# Minibinder variants against a Pseudonocardia anti-sigma factor antagonist

The target was an anti-sigma factor antagonist from Pseudonocardia, or possibly one domain of it.

Target sequence: MGAATNSGDEILAAELLTDPSGPVICAVRGEVDMSNADELSVYLDSAFKAGPDVVVDLSGVTFLASAGVRVLLKAYTDRRGRRIAIVTNAAIEAVLRICGLTAVVPCRPTRSLAVRELVRSASAASGDGSPPVG

Starting binder: RRERLRRLYRRRIERFIRELERFKEEADEERREKLSKIIEFFRENRDNLPASPEELEKLSELLEEAFGDNPDFRFFARLALADIFSFRQALLA

This is the structural model for those sequences.
């Protein structure tokens, strides 16, 4: 327990947690724009080093510019069989929907739903997926 | 902080309008007319742009229809509208 200063200048922060069922949770809070999007990228890289299944929890994010959306999309594109789900608040869900990210990445309003999505997908991926009917 | 957000928002809108003007200069006459109306809309309403996700998704669809199947423009337009939404939400809060 290190008592930190009470500086109000922390614009973006993240915490890594591990859900008991396996997925790593990257809980992000604050604001993401062009000046700190690389910092978000570092947090996501750290989360994927901790495990193959990552929940990016953006429910504490109060501002998400397109630079942050590009980081999320790149993490998805570069996932190489790893899996990602995103926790959103209403504003963030709308941002991701406008950008089209919700069409390719599971977005859920709670951590438990996002974790369930990854646990359920892992069971399906272990060799019993039926092709979608079109 | 709100002052910085307002400045960034206005800069973002002006950048989007400039990019639309560039697309218009390269467009055929049919699409140029559509783009002119869209650009006029953004210029006239820059401080009153829609803040609801539904309105912005509809506007995104109209922009995509005006530009056909250009995938670079579709992504560019979606990112710009998402930025506009984010700034409007932050400024209204």
């Amino acid at each position: 327990m290190g008592a930190a200063t009470n500086s109000g200048d922390e614009i973006l922060a993240a915490e890594l947690l591990t859900d008991p069922s396996g997925p790593v949770i990257c809980a992000v809070r604050g604001e993401v724009d062009m000046s700190n999007a690389d910092e978000l990228s570092v947090y996501l890289d750290s989360a994927f080093k901790a495990g193959p299944d990552v929940v990016v929890d953006l429910s504490g994010v109060t501002f998400l510019a397109s630079a942050g959306v590009r980081v999320l999309l790149k993490a998805y594109t570069d996932r190489r069989g790893r899996r990602i789900a995103i926790v959103t608040n209403a504003a963030i869900e709308a941002v991701l929907r406008i950008c089209g990210l919700t069409a390719v990445v599971p977005c859920r309003p709670t951590r438990s739903l996002a974790v369930r999505e990854l646990v359920r997908s892992a069971s399906a991926a272990s060799g019993d997926g039926s092709p979608p009917v079109g | 902080r709100r002052e910085r957000l307002r400045r960034l928002y206005r800069r973002r809108i002006e950048r989007f309008i400039r990019e639309l003007e560039r697309f218009k200069e390269e467009a055929d006459e049919e699409r140029r007319e559509k783009l002119s109306k869209i650009i006029e809309f953004f210029r006239e309403n820059r401080d009153n742009l829609p803040a609801s996700p539904e309105e912005l998704e509809k506007l995104s669809e109209l922009l995509e229809e005006a530009f056909g199947d250009n995938p670079d423009f579709r992504f560019f337009a979606r990112l710009a509208l998402a930025d506009i939404f984010s700034f409007r939400q932050a400024l209204l809060a």

All structures and outcomes here were computed rather than measured, with each effect inferred by comparing how a structure prediction model rated the interfaces.

## Helix 4 and the target surface around F63 and S66

The first variant, F75Q+L79H+S86V, was expected to be a far weaker binder than the starting design. In the binder's helix 4, F75 had rested on target L73 and L79 on target S66 and R70, while S86 met target F63 and hydrogen-bonded to the L64 backbone. Making two hydrophobic side chains polar plausibly hurt, but the model could not place this variant reliably.

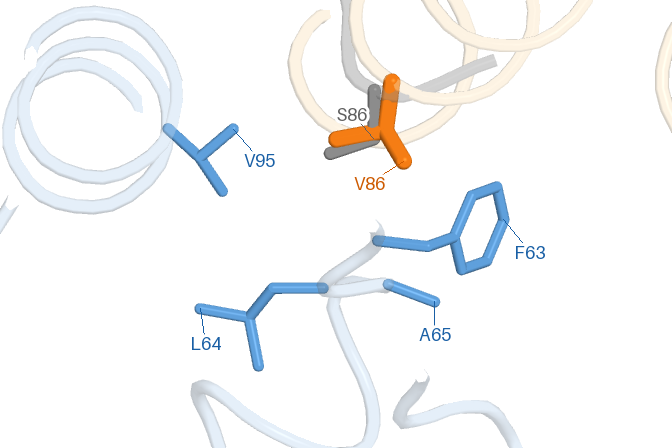
S86V near target F63, L64, A65 and V95, with the old side chain gray, the new one orange and target residues blue. These views use one predicted model apiece and draw its polar contacts as dashes; the text counts only contacts that most of the models share.

R1Q+E57D+D83Q was also far inferior by the score, and its placement was uncertain. Binder R1 and E57 had formed salt bridges with target E31 and R97, and binder D83 had hydrogen-bonded to target S66 and its backbone. Each replacement changed the charge or reach of a polar contact, so any could have mattered.

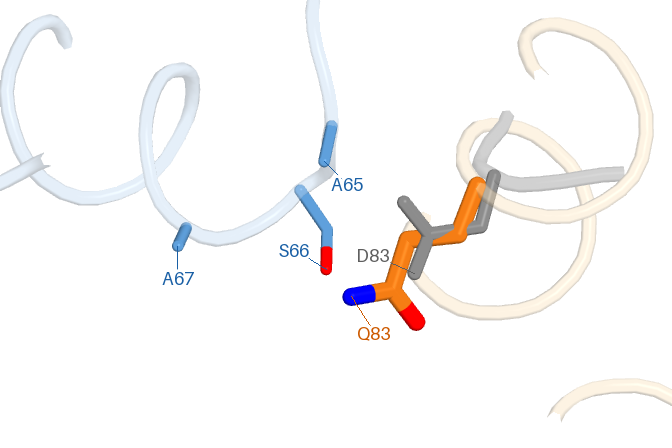
D83Q overlaid on the earlier pose, beside target A65, S66 and A67.

With R4Y+D83N+F87Q, expected binding again became much weaker. Binder R4, in helix 1, had no lasting contact to lose. Asparagine, however, removed the charge facing target S66, and glutamine removed the ring lying against target F63. No dependable pose emerged to tell these effects apart.

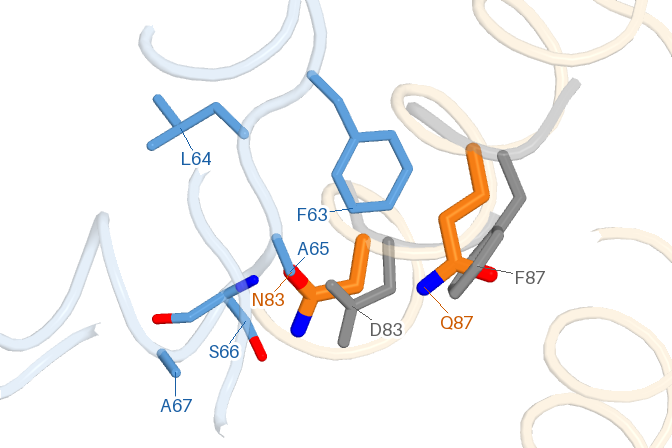
D83N and F87Q overlaid on the earlier pose, near target F63 through A67.

R4M+R78A scored far below the start and had no trustworthy placement. Binder R78 had leaned on target C99 and hydrogen-bonded to the backbone of target I98. Alanine could reach neither in the same way, which made it the likelier cause, although R4M was not tested separately.

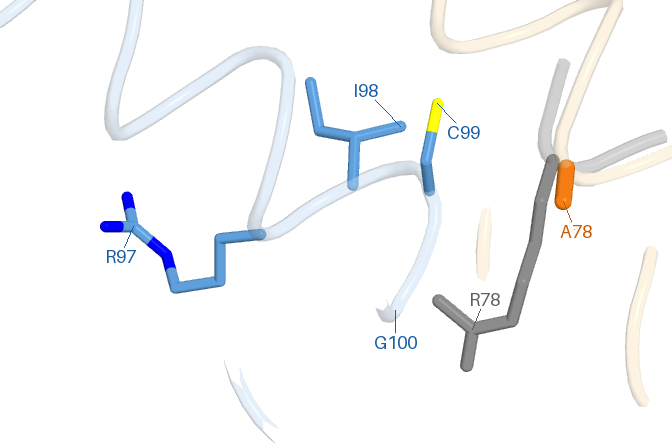
R78A overlaid on the earlier pose, near target R97, I98, C99 and G100.

R4W+F75V+S86I was expected to bind far more weakly, and the model could not settle on a complex. Valine shortened the side chain facing target L73, while isoleucine put a branched group where serine had approached target F63 and L64. As with S86V, crowding was one possible explanation.

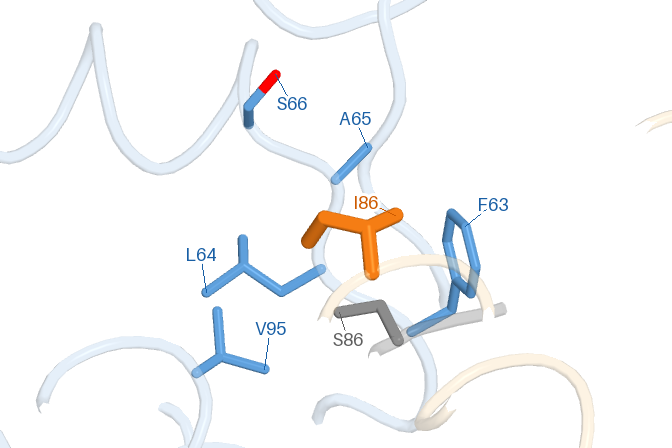
S86I overlaid on the earlier pose, near target F63 through S66 and V95.

F75Y+A82L+F87W proved much inferior by the score. All three replacements enlarged helix 4 side chains that already touched the target, at L73, I98 and F63 respectively. The extra bulk may have kept the helix from seating, but the pose was too uncertain to show this.

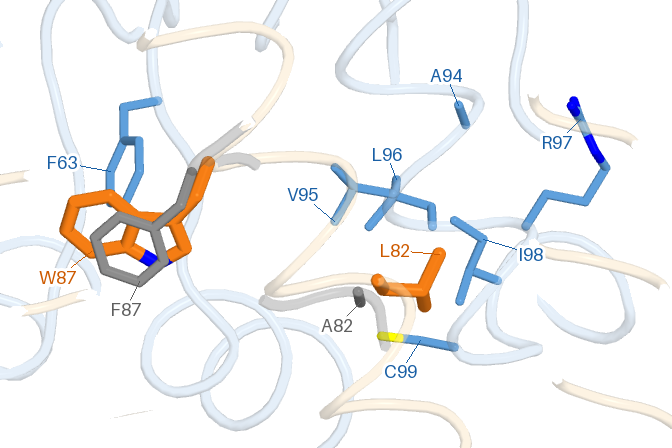
A82L and F87W overlaid on the earlier pose, near target F63 and A94 through C99.

F87Y alone was expected to be a stronger binder, and it became the running best. Tyrosine lay against target F63 just as phenylalanine had. Its hydroxyl may have suited a partly exposed position, but no new contact appeared to explain the gain.

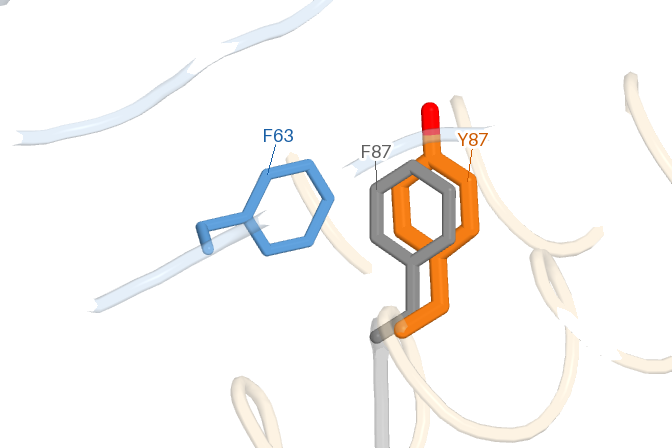
F87Y beside target F63.

L81V+D83E fell far below that running best by the score and could not be positioned reliably. Binder L81 had only grazed target I98, whereas D83 had been hydrogen-bonded to target S66. Glutamate kept the charge but added a carbon. Together with D83Q and D83N, this suggested that both length and charge mattered, though none was tested alone.

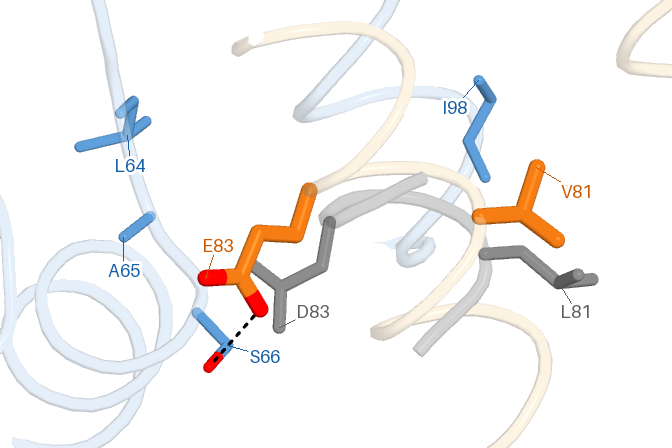
D83E and L81V near target L64, A65, S66 and I98.

## Helices 3 and 4 against the target helix bearing I98

L56F+A82G+S86A was superior by the score, and all three replacements joined F87Y in the running best. In helix 3, F56 took over leucine's contact with target I98. G82 only brushed target V95, I98 and C99, while A86 kept the contact with target F63 without serine's hydrogen bond. Binder L79 newly reached target C99, although binder R78 lost its hydrogen bond to target I98 and binder F85 left target A91. Smaller side chains may have let helix 4 fit more snugly, but the larger F56 could equally have helped.

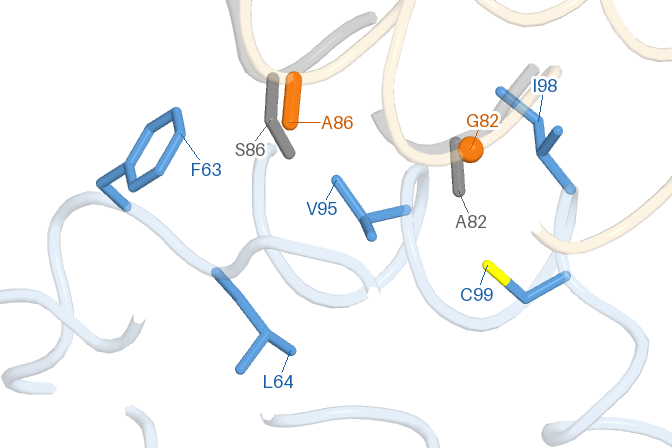
S86A and A82G near target F63, L64, V95, I98 and C99.

A weaker binder was expected from R6F+F85V. Binder position 6 made no persistent contact in either form. F85 had covered target A94, V95 and I98, whereas valine merely skimmed the first two, and binder E57 lost its packing on target R97. Binder R78 regained its hydrogen bond and binder Q89 met target A91, but these apparently did not make up for the ring.

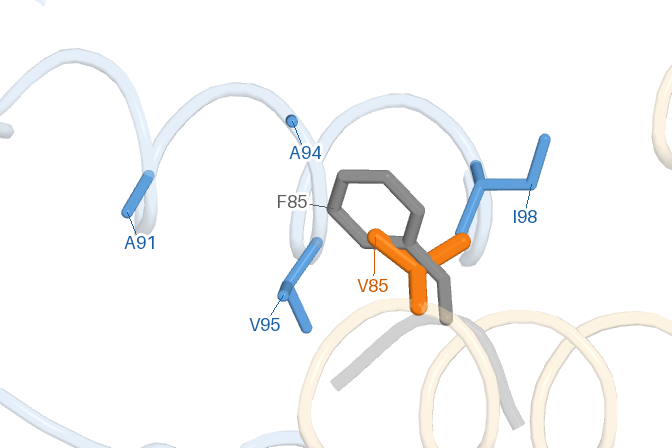
F85V facing target A91, A94, V95 and I98.

P53I+E57R+L81K was far inferior by the score, and the binder shifted on the target. In helix 3, P53 had touched target A94 and E57 had paired with target R97, but neither new residue held a contact. K81 still grazed target I98. Arginine facing arginine, or lysine beside a hydrophobic patch, could have driven the shift.

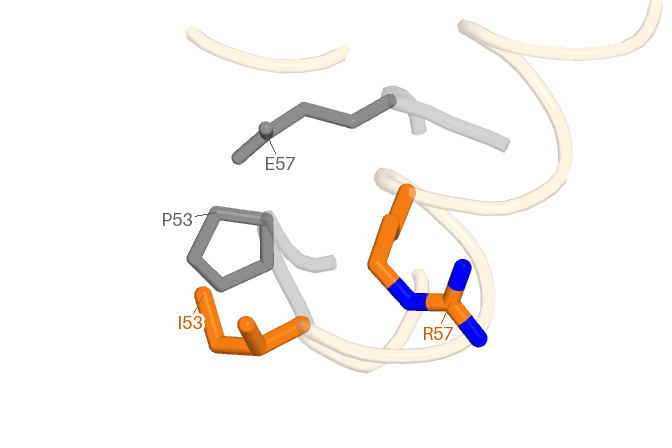
P53I and E57R, with the old binder overlaid on the new pose.

L49T+E57Q was expected to bind more strongly, and both replacements were carried into the running best. Binder position 49, in a loop, had no stable target contact before or after. Q57 gave up the packing and salt bridge with target R97, and binder P53 left target A94. These losses did not explain the gain, but they showed that this salt bridge was dispensable here.

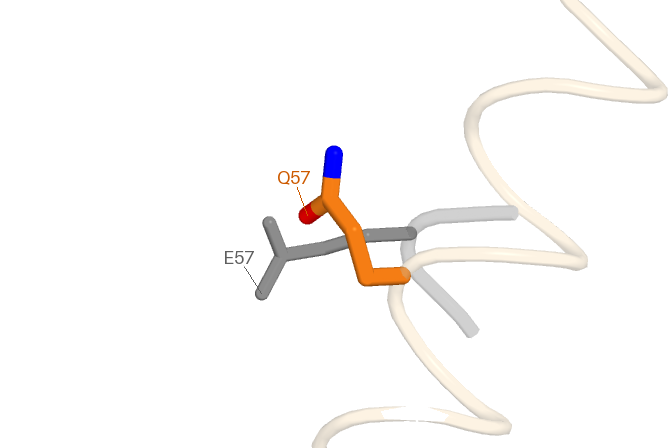
E57Q, with the old binder overlaid on the new pose.

## The rim of the interface and its neighbors

By the score, F76E+Q89N was inferior to the running best. In helix 4, E76 turned a glancing contact with target R70 into a salt bridge, while position 89 remained free of steady contacts. Binder R78 added hydrogen bonds to the backbone of target R97 and I98, but binder R1 lost its salt bridge with target E31. Extra polar contacts thus did not guarantee a better prediction.

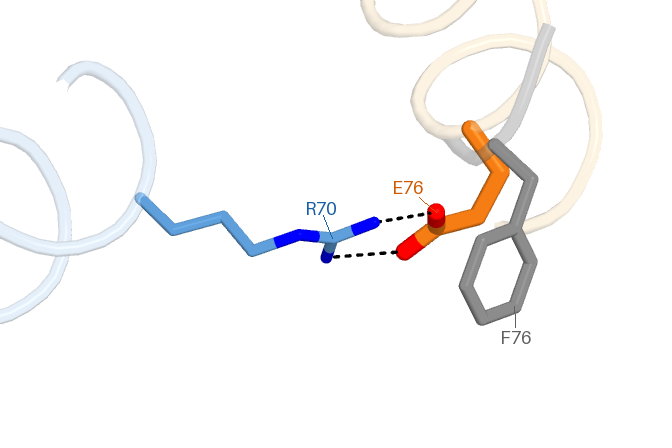
F76E beside target R70.

E64T+A90L was expected to be a much weaker binder. Binder position 64 stayed clear of the target, and L90 touched target F63 as alanine had. Binder Q57 reached target R97 and binder S60 hydrogen-bonded to the target's I98 backbone, while the bridge from binder R1 to target E31 disappeared. The bulkier leucine may have nudged the binder aside.

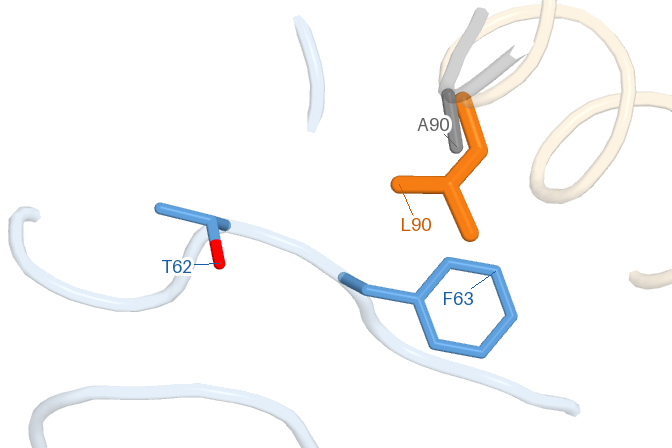
A90L near target T62 and F63.

The score put I38V+S60A+F85V far below the running best. Binder position 38, in helix 2, stayed off the target, and A60 just brushed target I98. V85 kept target A94 and V95 but lost I98, while binder Q89 gained packing and a backbone hydrogen bond at target A91. This second setback with F85V again suggested that the ring's reach mattered, though the accompanying replacements may have contributed.

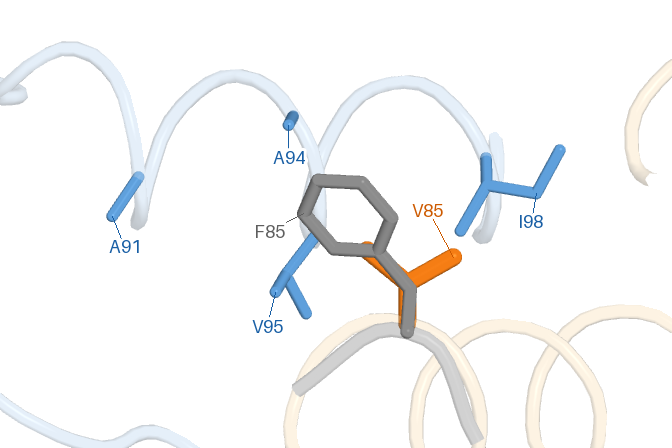
F85V near target A91, A94, V95 and I98.

A90L by itself was expected to bind far more weakly, so the drop did not require E64T. Leucine still touched target F63, and binder R78 gained a hydrogen bond to the target's R97 backbone, but binder R1 again lost target E31. The space beside target F63 seemed to suit a methyl group better than a long, branched side chain.

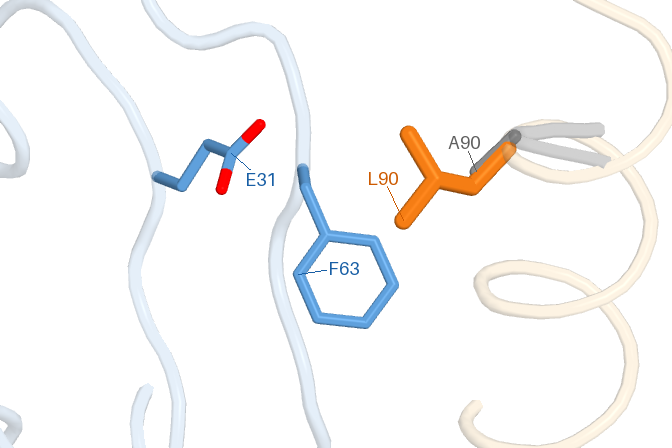
A90L near target E31 and F63.

R15G+D72E came out inferior by the score. In helix 1, R15 had rested on target M34, a contact that glycine could not keep, and glycine may also have loosened the helix. Binder position 72 held no contact either way. The loss came despite new contacts from binder R1 and R4 to target E31 and from binder L5 to target F63.

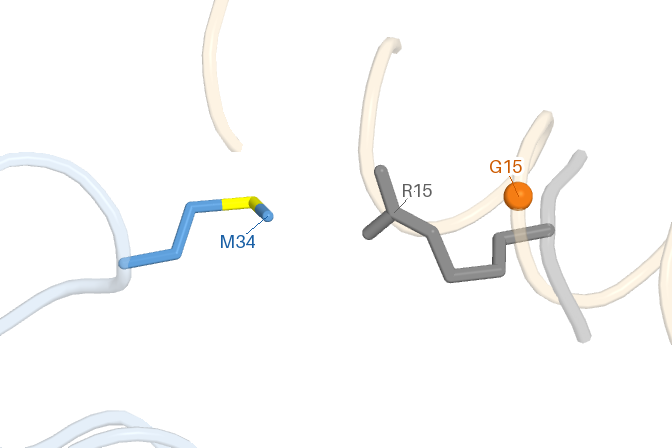
R15G near target M34.

R1N+R78E was expected to be a far weaker binder, and its pose was unreliable. Asparagine removed the charge that paired with target E31. Glutamate replaced the arginine lying on target C99, plausibly bringing a negative charge near backbone carbonyls at the end of that target helix. Either change could have been responsible.

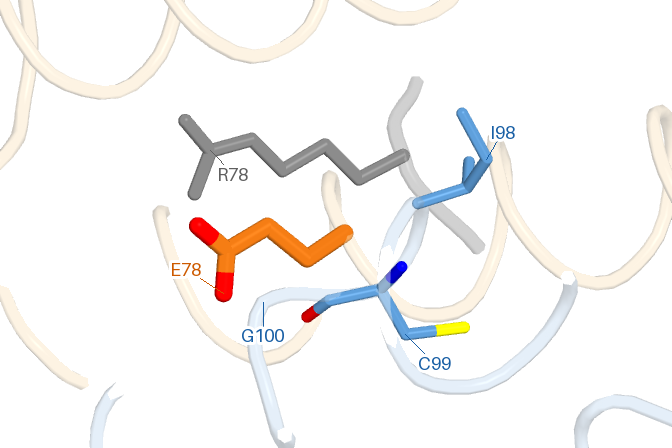
R78E near target I98, C99 and G100.

## What the predictions favored

The best design overall carried L49T+L56F+E57Q+A82G+S86A+F87Y. It was far superior to the start by the score, and its interface was predicted with confidence.

Final binder: RRERLRRLYRRRIERFIRELERFKEEADEERREKLSKIIEFFRENRDNTPASPEEFQKLSELLEEAFGDNPDFRFFARLALGDIFAYRQALLA

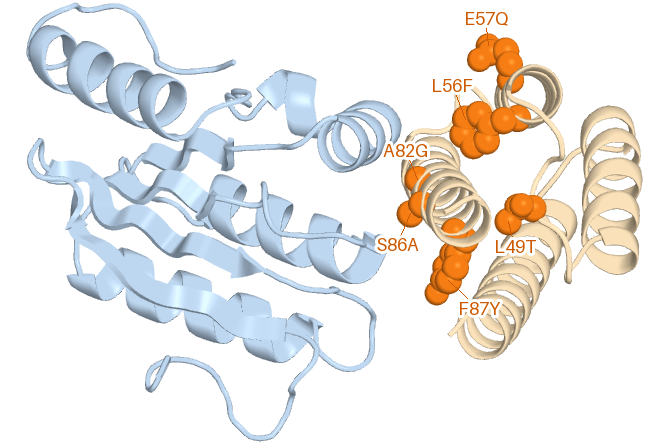
The final complex, with the target pale blue, the binder pale orange and side chains that differ from the start as orange spheres.

The predictions favored an interface carried mainly by helix 4. Around target F63, they preferred small residues at binder positions 86 and 90 and tyrosine at 87. Binder F85 and F56 supplied rings for the hydrophobic patch at target A94, V95 and I98, with tiny G82 alongside. Binder F75 covered target L73, and binder L79 spanned target S66, R70 and C99.

The favored polar residues were binder D83, hydrogen-bonded to target S66, and binder R78, resting on target C99. At the rim, binder R1 and R4 paired with target E31 and D33, and binder R15 lay on target M34. Neutral glutamine sufficed at binder position 57.

The clearest thing to avoid was leucine at binder position 90. On less direct evidence, from combined replacements, the predictions also disfavored bulk at 82 and 86, shrinking F85, and replacing F75, R78 or D83.